# Swap by swap: a nanobody against a Saccharothrix anti-sigma factor antagonist

The target is an anti-sigma factor antagonist from Saccharothrix, possibly a single domain of the protein, and the binder is a 125-residue nanobody. Nothing here is measured in a lab: structures and outcomes alike are computed.

Target sequence: MTALEPDLRTRVDVADGGRAVLLHVRGEVDQGAVERLDWAFTEAVGTATRVGARLLLVELGEVEYFASVGMTALLHAQERADRCGVELVVVAPARHLVTTLLAMTGLDTVIRVVHSADDALAEVDPGTPER

Starting nanobody: QVQLVESGGGSVQAGGSLRLSCAASGSILEFRNLGWFRQAPGKEREGVAALRRILGKTYYANSVKGRFTVSLDNAKNTVYLQMNSLKPEDTALYYCAASENWSKDLLLPSSWDYWGQGTQVTVSA

The predicted pose of the binder on its target:
């Protein structure tokens, strides 16, 4: 990054015809960034509720550093999303630092992690007839 | 703590239908997954059907696909198992189950935190 770019950048997009919300996170998630990340989670869940989306994809594949406060923020965001009828799913490549960290701490037993947004988006479509 | 109570079991002839219900003592919104298992005499408990609560994706054992349907009624705080085209091989004690955590394989009993006491389904030839 250039010297003028913030350590953490976030963007909320509505996708899949309003059936999902994407929160893109880039940069470093440390103690100084966590308040901004919490705000972004709040905005993303609110957006999902407003448009009727039941899926929130948190794209973490461009995160360069992820402190324990980030894991706490993810858990709090998931609890909020759950109460609003929104499933939070983390998207990160299989060998990404966030993927590794969540696996090492066991948090991937609480938070769903996928390696492609398409895998989660397929579950939002009308029920699959598995007979 | 959390209690799951099944109902709707009974005896039916082959080809018949039954609908099982499972009511939770607490809010069903606390669970990520809801499902049904069964255990026939002398056999291991096996997964029958499961669903992920928020997105609604359903999963079925191969032996029941196309015949059984799992569903959820949030307003009634109840999960259902519609069983059609019943066979004698479906005879078993059926258990409702719930879990709070993410799990990739919902047909494994180890993926589930809470269990009901079971309701008997008997299918005569």
């Amino acid at each position: 990054m250039t010297a003028l770019e913030p350590d953490l950048r976030t963007r909320v997009d509505v996708a899949d015809g309003g059936r999902a919300v994407l929160l893109h996170v880039r940069g470093e998630v440390d103690q100084g960034a966590v308040e901004r990340l919490d705000w972004a989670f709040t905005e993303a869940v609110g957006t999902a509720t407003r448009v009727g989306a039941r899926l929130l994809l948190v794209e973490l594949g461009e995160v360069e550093y992820f402190a324990s406060v980030g894991m706490t923020a993810l858990l709090h965001a998931q609890e909020r999303a759950d109460r609003c009828g929104v499933e939070l799913v983390v998207v990160a490549p299989a060998r990404h630092l966030v993927t590794t960290l969540l696996a090492m701490t066991g948090l991937d037993t609480v938070i769903r992690v996928v390696h492609s947004a398409d895998d989660a988006l397929a579950e939002v479509d009308p029920g699959t007839p598995e007979r | 703590q959390v209690q799951l109570v099944e109902s709707g079991g009974g005896s039916v002839q082959a080809g018949g239908s039954l609908r099982l219900s499972c009511a939770a003592s607490g809010s069903i919104l606390e669970f990520r997954n809801l499902g049904w298992f069964r255990q026939a005499p002398g056999k291991e408990r096996e997964g029958v059907a499961a669903l992920r609560r928020i997105l609604g994706k359903t999963y079925y054992a191969n032996s029941v696909k196309g015949r059984f349907t799992v569903s959820l009624d949030n307003a009634k705080n109840t999960v259902y198992l519609q069983m059609n085209s019943l066979k004698p091989e479906d005879t078993a004690l059926y258990y409702c189950a719930a879990s709070e955590n993410w799990s990739k394989d919902l047909l494994l009993p180890s993926s589930w935190d809470y269990w009901g006491q079971g309701t008997q389904v008997t299918v005569s030839a």

Numbering runs sequentially along each chain, without an antibody scheme. The site mixes helix, strand and loop, and carries both acidic and basic side chains. At the start, binder R32 in CDR1 meets target Q78 and D82. In CDR2, binder I54 and L55 lie around target R54 and E87, while binder W102 in CDR3 reaches target T109 and R112. Each mutant is built on the best design so far, called the current lead, and compared with it.

## L29S, E100K, W102Y and L108P

Binder W102 shares a backbone hydrogen bond with target T109 and rests against target R112. Binder L29 in CDR1, and E100 and L108 in CDR3, have no lasting contact. Together, the swaps are predicted to make the nanobody bind better, and this mutant becomes the current lead.

Y102 keeps the tryptophan's contacts, S29 grazes target D82 and R83, and K100 and P108 stay off the interface. The pose shifts, giving binder R52 a salt bridge to target E87 and binder R53 a hydrogen bond to the backbone of target D82. These links may explain the gain, but no single swap can be credited.

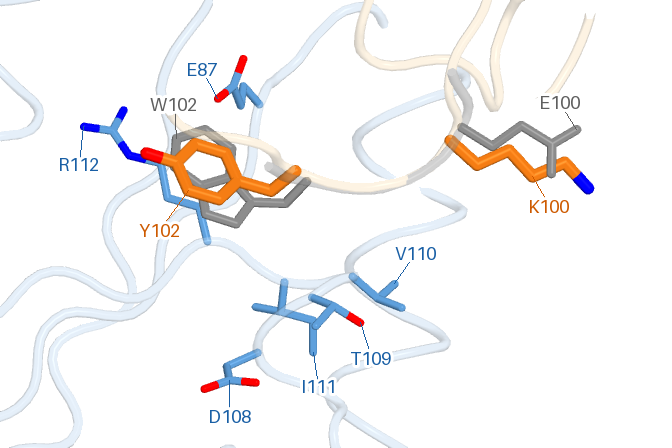
W102Y and E100K near target E87, T109 and R112, with old side chains gray, new ones orange and target residues blue. The close-ups each come from a single predicted structure, whose polar contacts are dashed; the text follows the consensus of the predictions, so the two can differ.

## N101R

Binder N101 in CDR3 sits against target T109. In the N101R mutant, modelled binding is about as strong as in the current lead, which stays unchanged.

The arginine only brushes T109, suggesting that close packing here matters little.

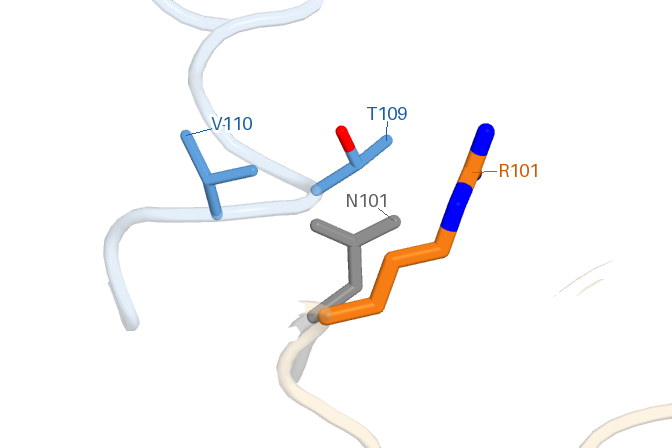
N101R beside target T109 and V110.

## I54L, L55I, N101G and Y102F

Binder I54 lies along target G85, V86 and E87, and binder L55 against target R54 and E87. Binder N101 and Y102 both meet target T109, with Y102 also on target R112. The predicted effect of these swaps is to weaken binding greatly.

The nanobody has no reliable placement, so new contacts cannot be read. Altered branching in CDR2, a looser CDR3 or the missing tyrosine hydroxyl could each contribute.

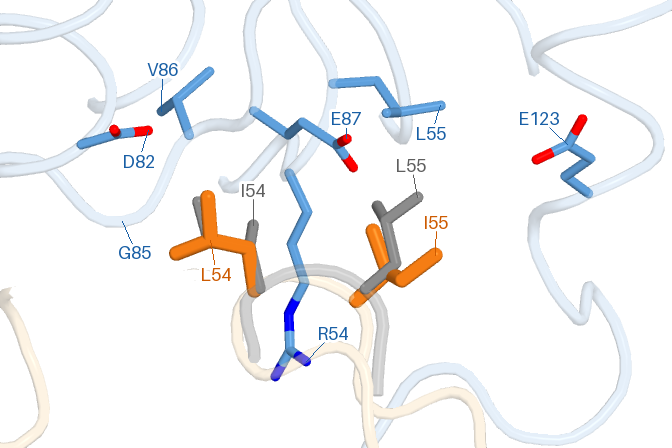
I54L and L55I among target R54, L55, G85, V86 and E87.

## R53S, L55V, G56D and Y102R

In CDR2, R53 hydrogen-bonds to the backbone of target D82, L55 leans on target R54 and E87, and G56 skims target T128. Binder Y102 lies against target R112. This mutant shows a large loss of predicted affinity.

Its pose is uncertain. An arginine placed beside target R112 may be repelled, though the CDR2 swaps could matter as much.

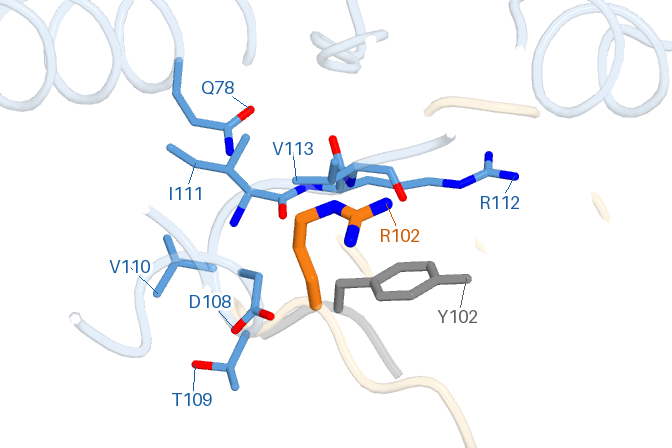
Y102R, laid onto the earlier design's pose, near target T109, V110 and R112.

## R52N and N101R

Binder R52 in CDR2 forms salt bridges with target E87 and E123, despite the like charge of target R112 nearby. Binder N101 touches target T109. The pair of swaps is expected to lower affinity sharply.

No dependable complex emerges. Since N101R alone changes little, suspicion falls on R52N, whose short, neutral side chain cannot form those salt bridges.

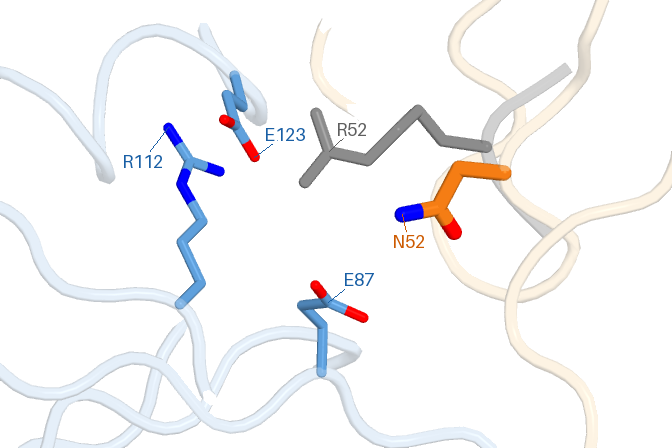
R52N facing target E87, R112 and E123.

## I54F

Binder I54 fits against target G85, V86 and E87, where a loop runs into a strand. I54F is predicted to make the nanobody bind far worse.

The mutant finds no convincing pose. Phenylalanine is also hydrophobic, so the likely problem is the size or shape of its ring.

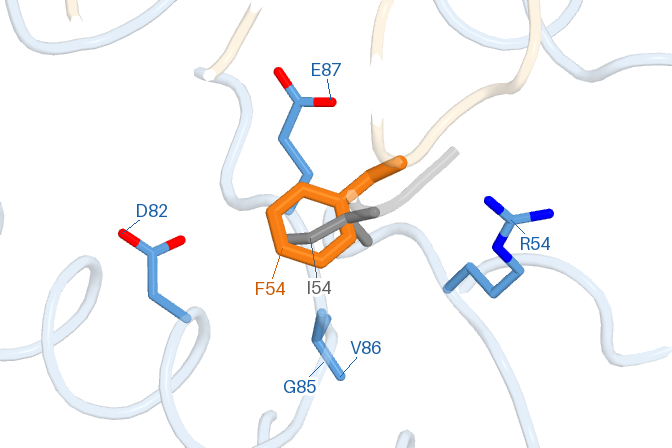
I54F beside target G85, V86 and E87.

## S29L, L55F, G56P and Y102T

Binder S29 lightly touches target D82 and R83, as binder G56 does target T128. Binder L55 rests on target R54 and E87, and binder Y102 engages target T109 and R112. In this mutant, computed binding is far weaker than in the current lead.

Its contacts are unresolved. Proline may distort CDR2, phenylalanine may crowd it, and threonine removes a broad ring from CDR3, but these effects cannot be separated.

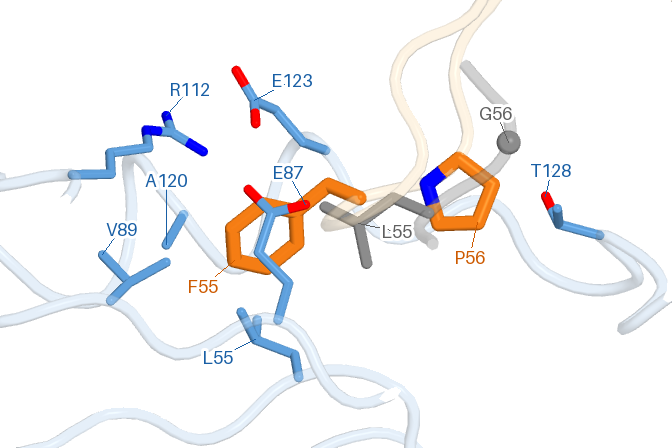
L55F and G56P, laid onto the earlier design's pose, near target L55, E87, E123 and T128.

## R53K and I54A

Binder R53 bonds to the backbone of target D82, while binder I54 covers target G85 through E87. What these swaps do to predicted binding is weaken it severely.

No trustworthy pose remains. Alanine probably gives up much of the isoleucine's packing, and lysine keeps the charge but may miss arginine's hydrogen-bond geometry. Either could be responsible.

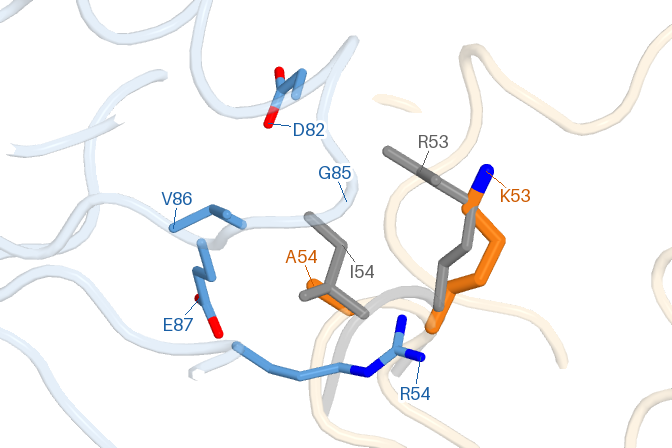
I54A and R53K near target D82, G85, V86 and E87.

## S29V, R32N, R52W and Y102E

Binder R32 hydrogen-bonds to target Q78 and pairs with target D82, which binder S29 grazes. Binder R52 pairs with target E87 and E123, and binder Y102 meets target T109 and R112. The result is a steep drop in predicted affinity.

The complex is poorly defined. Removing two arginines and adding a glutamate plausibly spoils the match to the site's acidic residues, although no swap is isolated.

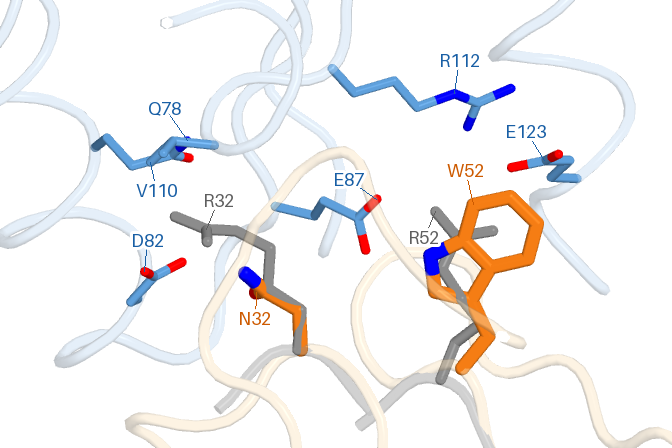
R32N and R52W, laid onto the earlier design's pose, near target Q78, D82, E87 and E123.

## Y102K

Binder Y102 lies against target R112 and joins target T109 backbone to backbone. Y102K is expected to lower affinity greatly.

The nanobody's position becomes uncertain. Lysine could in principle keep the backbone bond, so the loss probably comes from removing the ring, putting a positive charge beside target R112, or both.

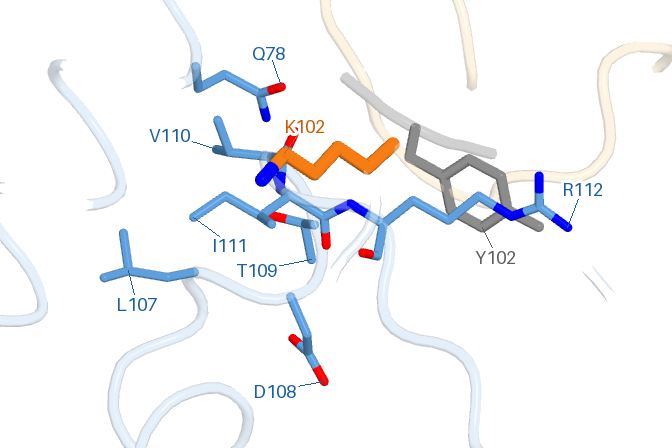
Y102K, laid onto the earlier design's pose, near target T109, V110, I111 and R112.

## R52N

Binder R52, the partner of target E87 and E123, now changes alone. The swap makes the nanobody bind far worse in the prediction.

Again there is no reliable pose, so R52N does this damage without N101R. The acidic pair seems to need arginine's charge, its reach, or both.

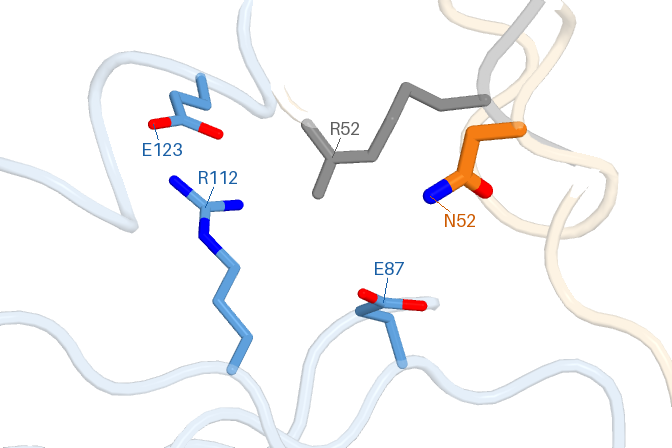
R52N with target E87, R112 and E123.

## I54L

Binder I54, seated on target G85, V86 and E87, changes to its isomer. In the I54L mutant, modelled binding is far weaker than in the current lead.

There is no settled pose to show why. With size and hydrophobicity nearly unchanged, this result and I54F suggest a need for isoleucine's particular shape, which branches next to the backbone.

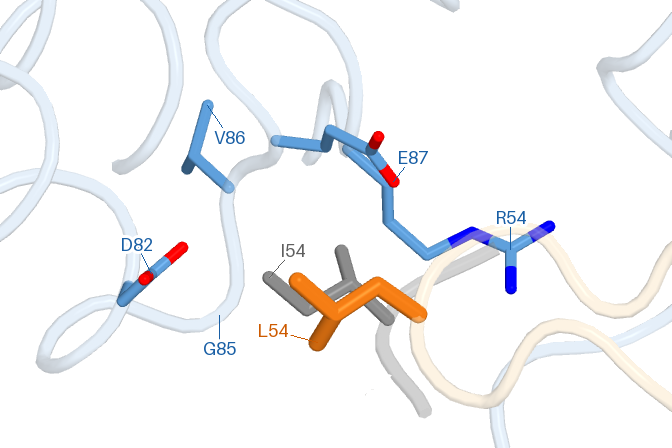
I54L against target G85, V86 and E87.

## N33Y and N101R

Binder N33 in CDR1 makes no persistent contact, and binder N101 rests on target T109. The predicted effect of the pair is to strengthen binding, and both swaps pass into the current lead.

Y33 has no stable contact either, and R101 only skims T109, but the pose shifts. Binder R52 now presses on target E123, and binder L55 gains a backbone hydrogen bond with target R54 and packing against target L55. Binder R53 loses its bond to target D82, so that bond appears dispensable. Because N101R alone is neutral, N33Y probably drives the gain, by itself or with R101, perhaps by reseating the loops.

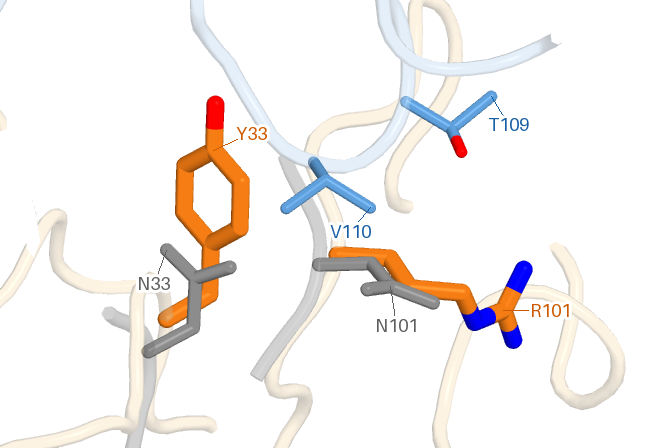
N101R and N33Y, with target T109 and V110.

## R32K, L55K, R101G and Y102H

In the current lead, binder R32 holds target Q78 and D82, and binder L55 nestles among target R54, L55, E87, E123 and V124. Binder R101 grazes target T109. Binder Y102 now hydrogen-bonds to target E87 and lies along target T109 through R112. This mutant brings a large loss of predicted affinity.

It cannot be placed with confidence. A charge in the snug seat at binder position 55 may be costly, and K32 and H102 may fall short of their partners.

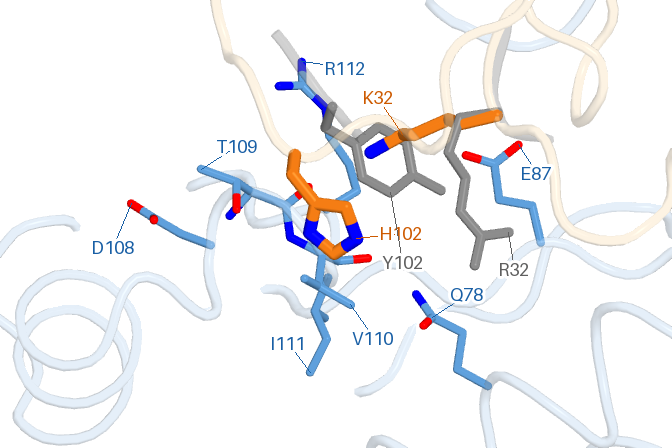
Y102H and R32K, laid onto the earlier design's pose, near target Q78, E87, T109 and R112.

## Y59V

Binder Y59 in CDR2 has no regular contact with the target. Y59V is expected to raise affinity, and it joins the current lead.

The valine settles against target E130, near the end of that chain. Binder K57 gains packing on target D125, while binder L55 loses its backbone bond with target R54. The smaller side chain may let the target's tail lie closer along CDR2.

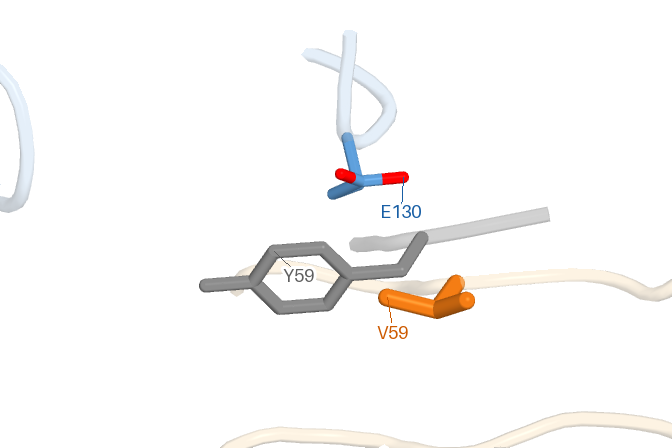
Y59V beside target E130.

## G56L and Y102D

Binder G56 brushes target R54. Binder Y102 hydrogen-bonds to target E87 and spans target T109 through R112. The swaps are predicted to make the nanobody bind worse, and neither is kept.

L56 still only brushes target R54. D102 keeps the backbone bond with target T109 and forms a salt bridge with target R112, but covers less of the target and loses the bond to E87. Binder R32 gains a salt bridge to target E87 and binder Y33 a hydrogen bond to target R112, while binder K57 leaves target D125. The new polar links apparently fail to repay the lost packing, though replacing glycine may also strain CDR2.

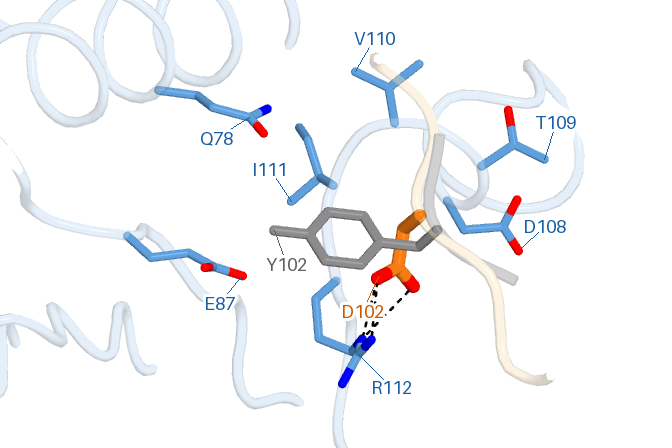
Y102D near target E87, T109, V110 and R112.

## The design carrying L29S, N33Y, Y59V, E100K, N101R, W102Y and L108P

The best design overall is the lead produced by Y59V. Its predicted binding is far better than the starting nanobody's, and its interface is modelled with confidence.

Final sequence: QVQLVESGGGSVQAGGSLRLSCAASGSISEFRYLGWFRQAPGKEREGVAALRRILGKTVYANSVKGRFTVSLDNAKNTVYLQMNSLKPEDTALYYCAASKRYSKDLLPPSSWDYWGQGTQVTVSA

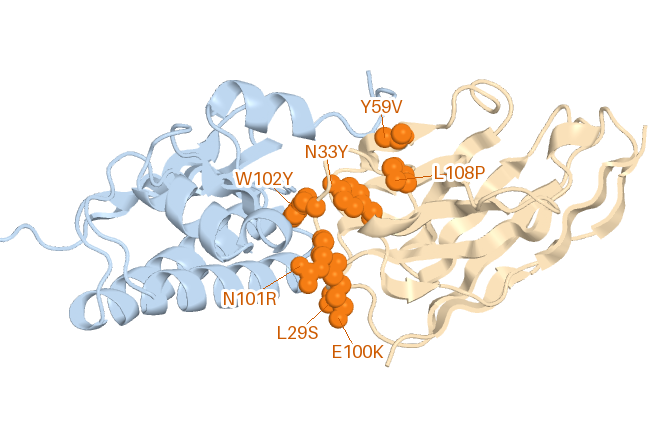
The whole final complex, with the target pale blue, the binder pale orange and side chains that differ from the start as orange spheres.

## What this target wants

The predictions favor arginines facing the site's acids: binder R52 with target E87 and E123, and binder R32 with target D82. The case for R52 is firmer, since R32 never changes alone. They also favor isoleucine at binder position 54, against target G85 through E87. Leucine at binder position 55 packs alongside it, though its replacements are seen only in combination.

At binder position 102, the favored side chain is aromatic, with tyrosine lying along target T109 through R112 and hydrogen-bonding to target E87. A compact valine at binder position 59 extends the interface to target E130, which also pairs backbones with binder T58. Tyrosine at binder position 33 seems to help indirectly.

The swaps to avoid, by these predictions, are a short neutral residue at binder position 52, lysine at 102, and leucine or phenylalanine at 54, however conservative those last two look.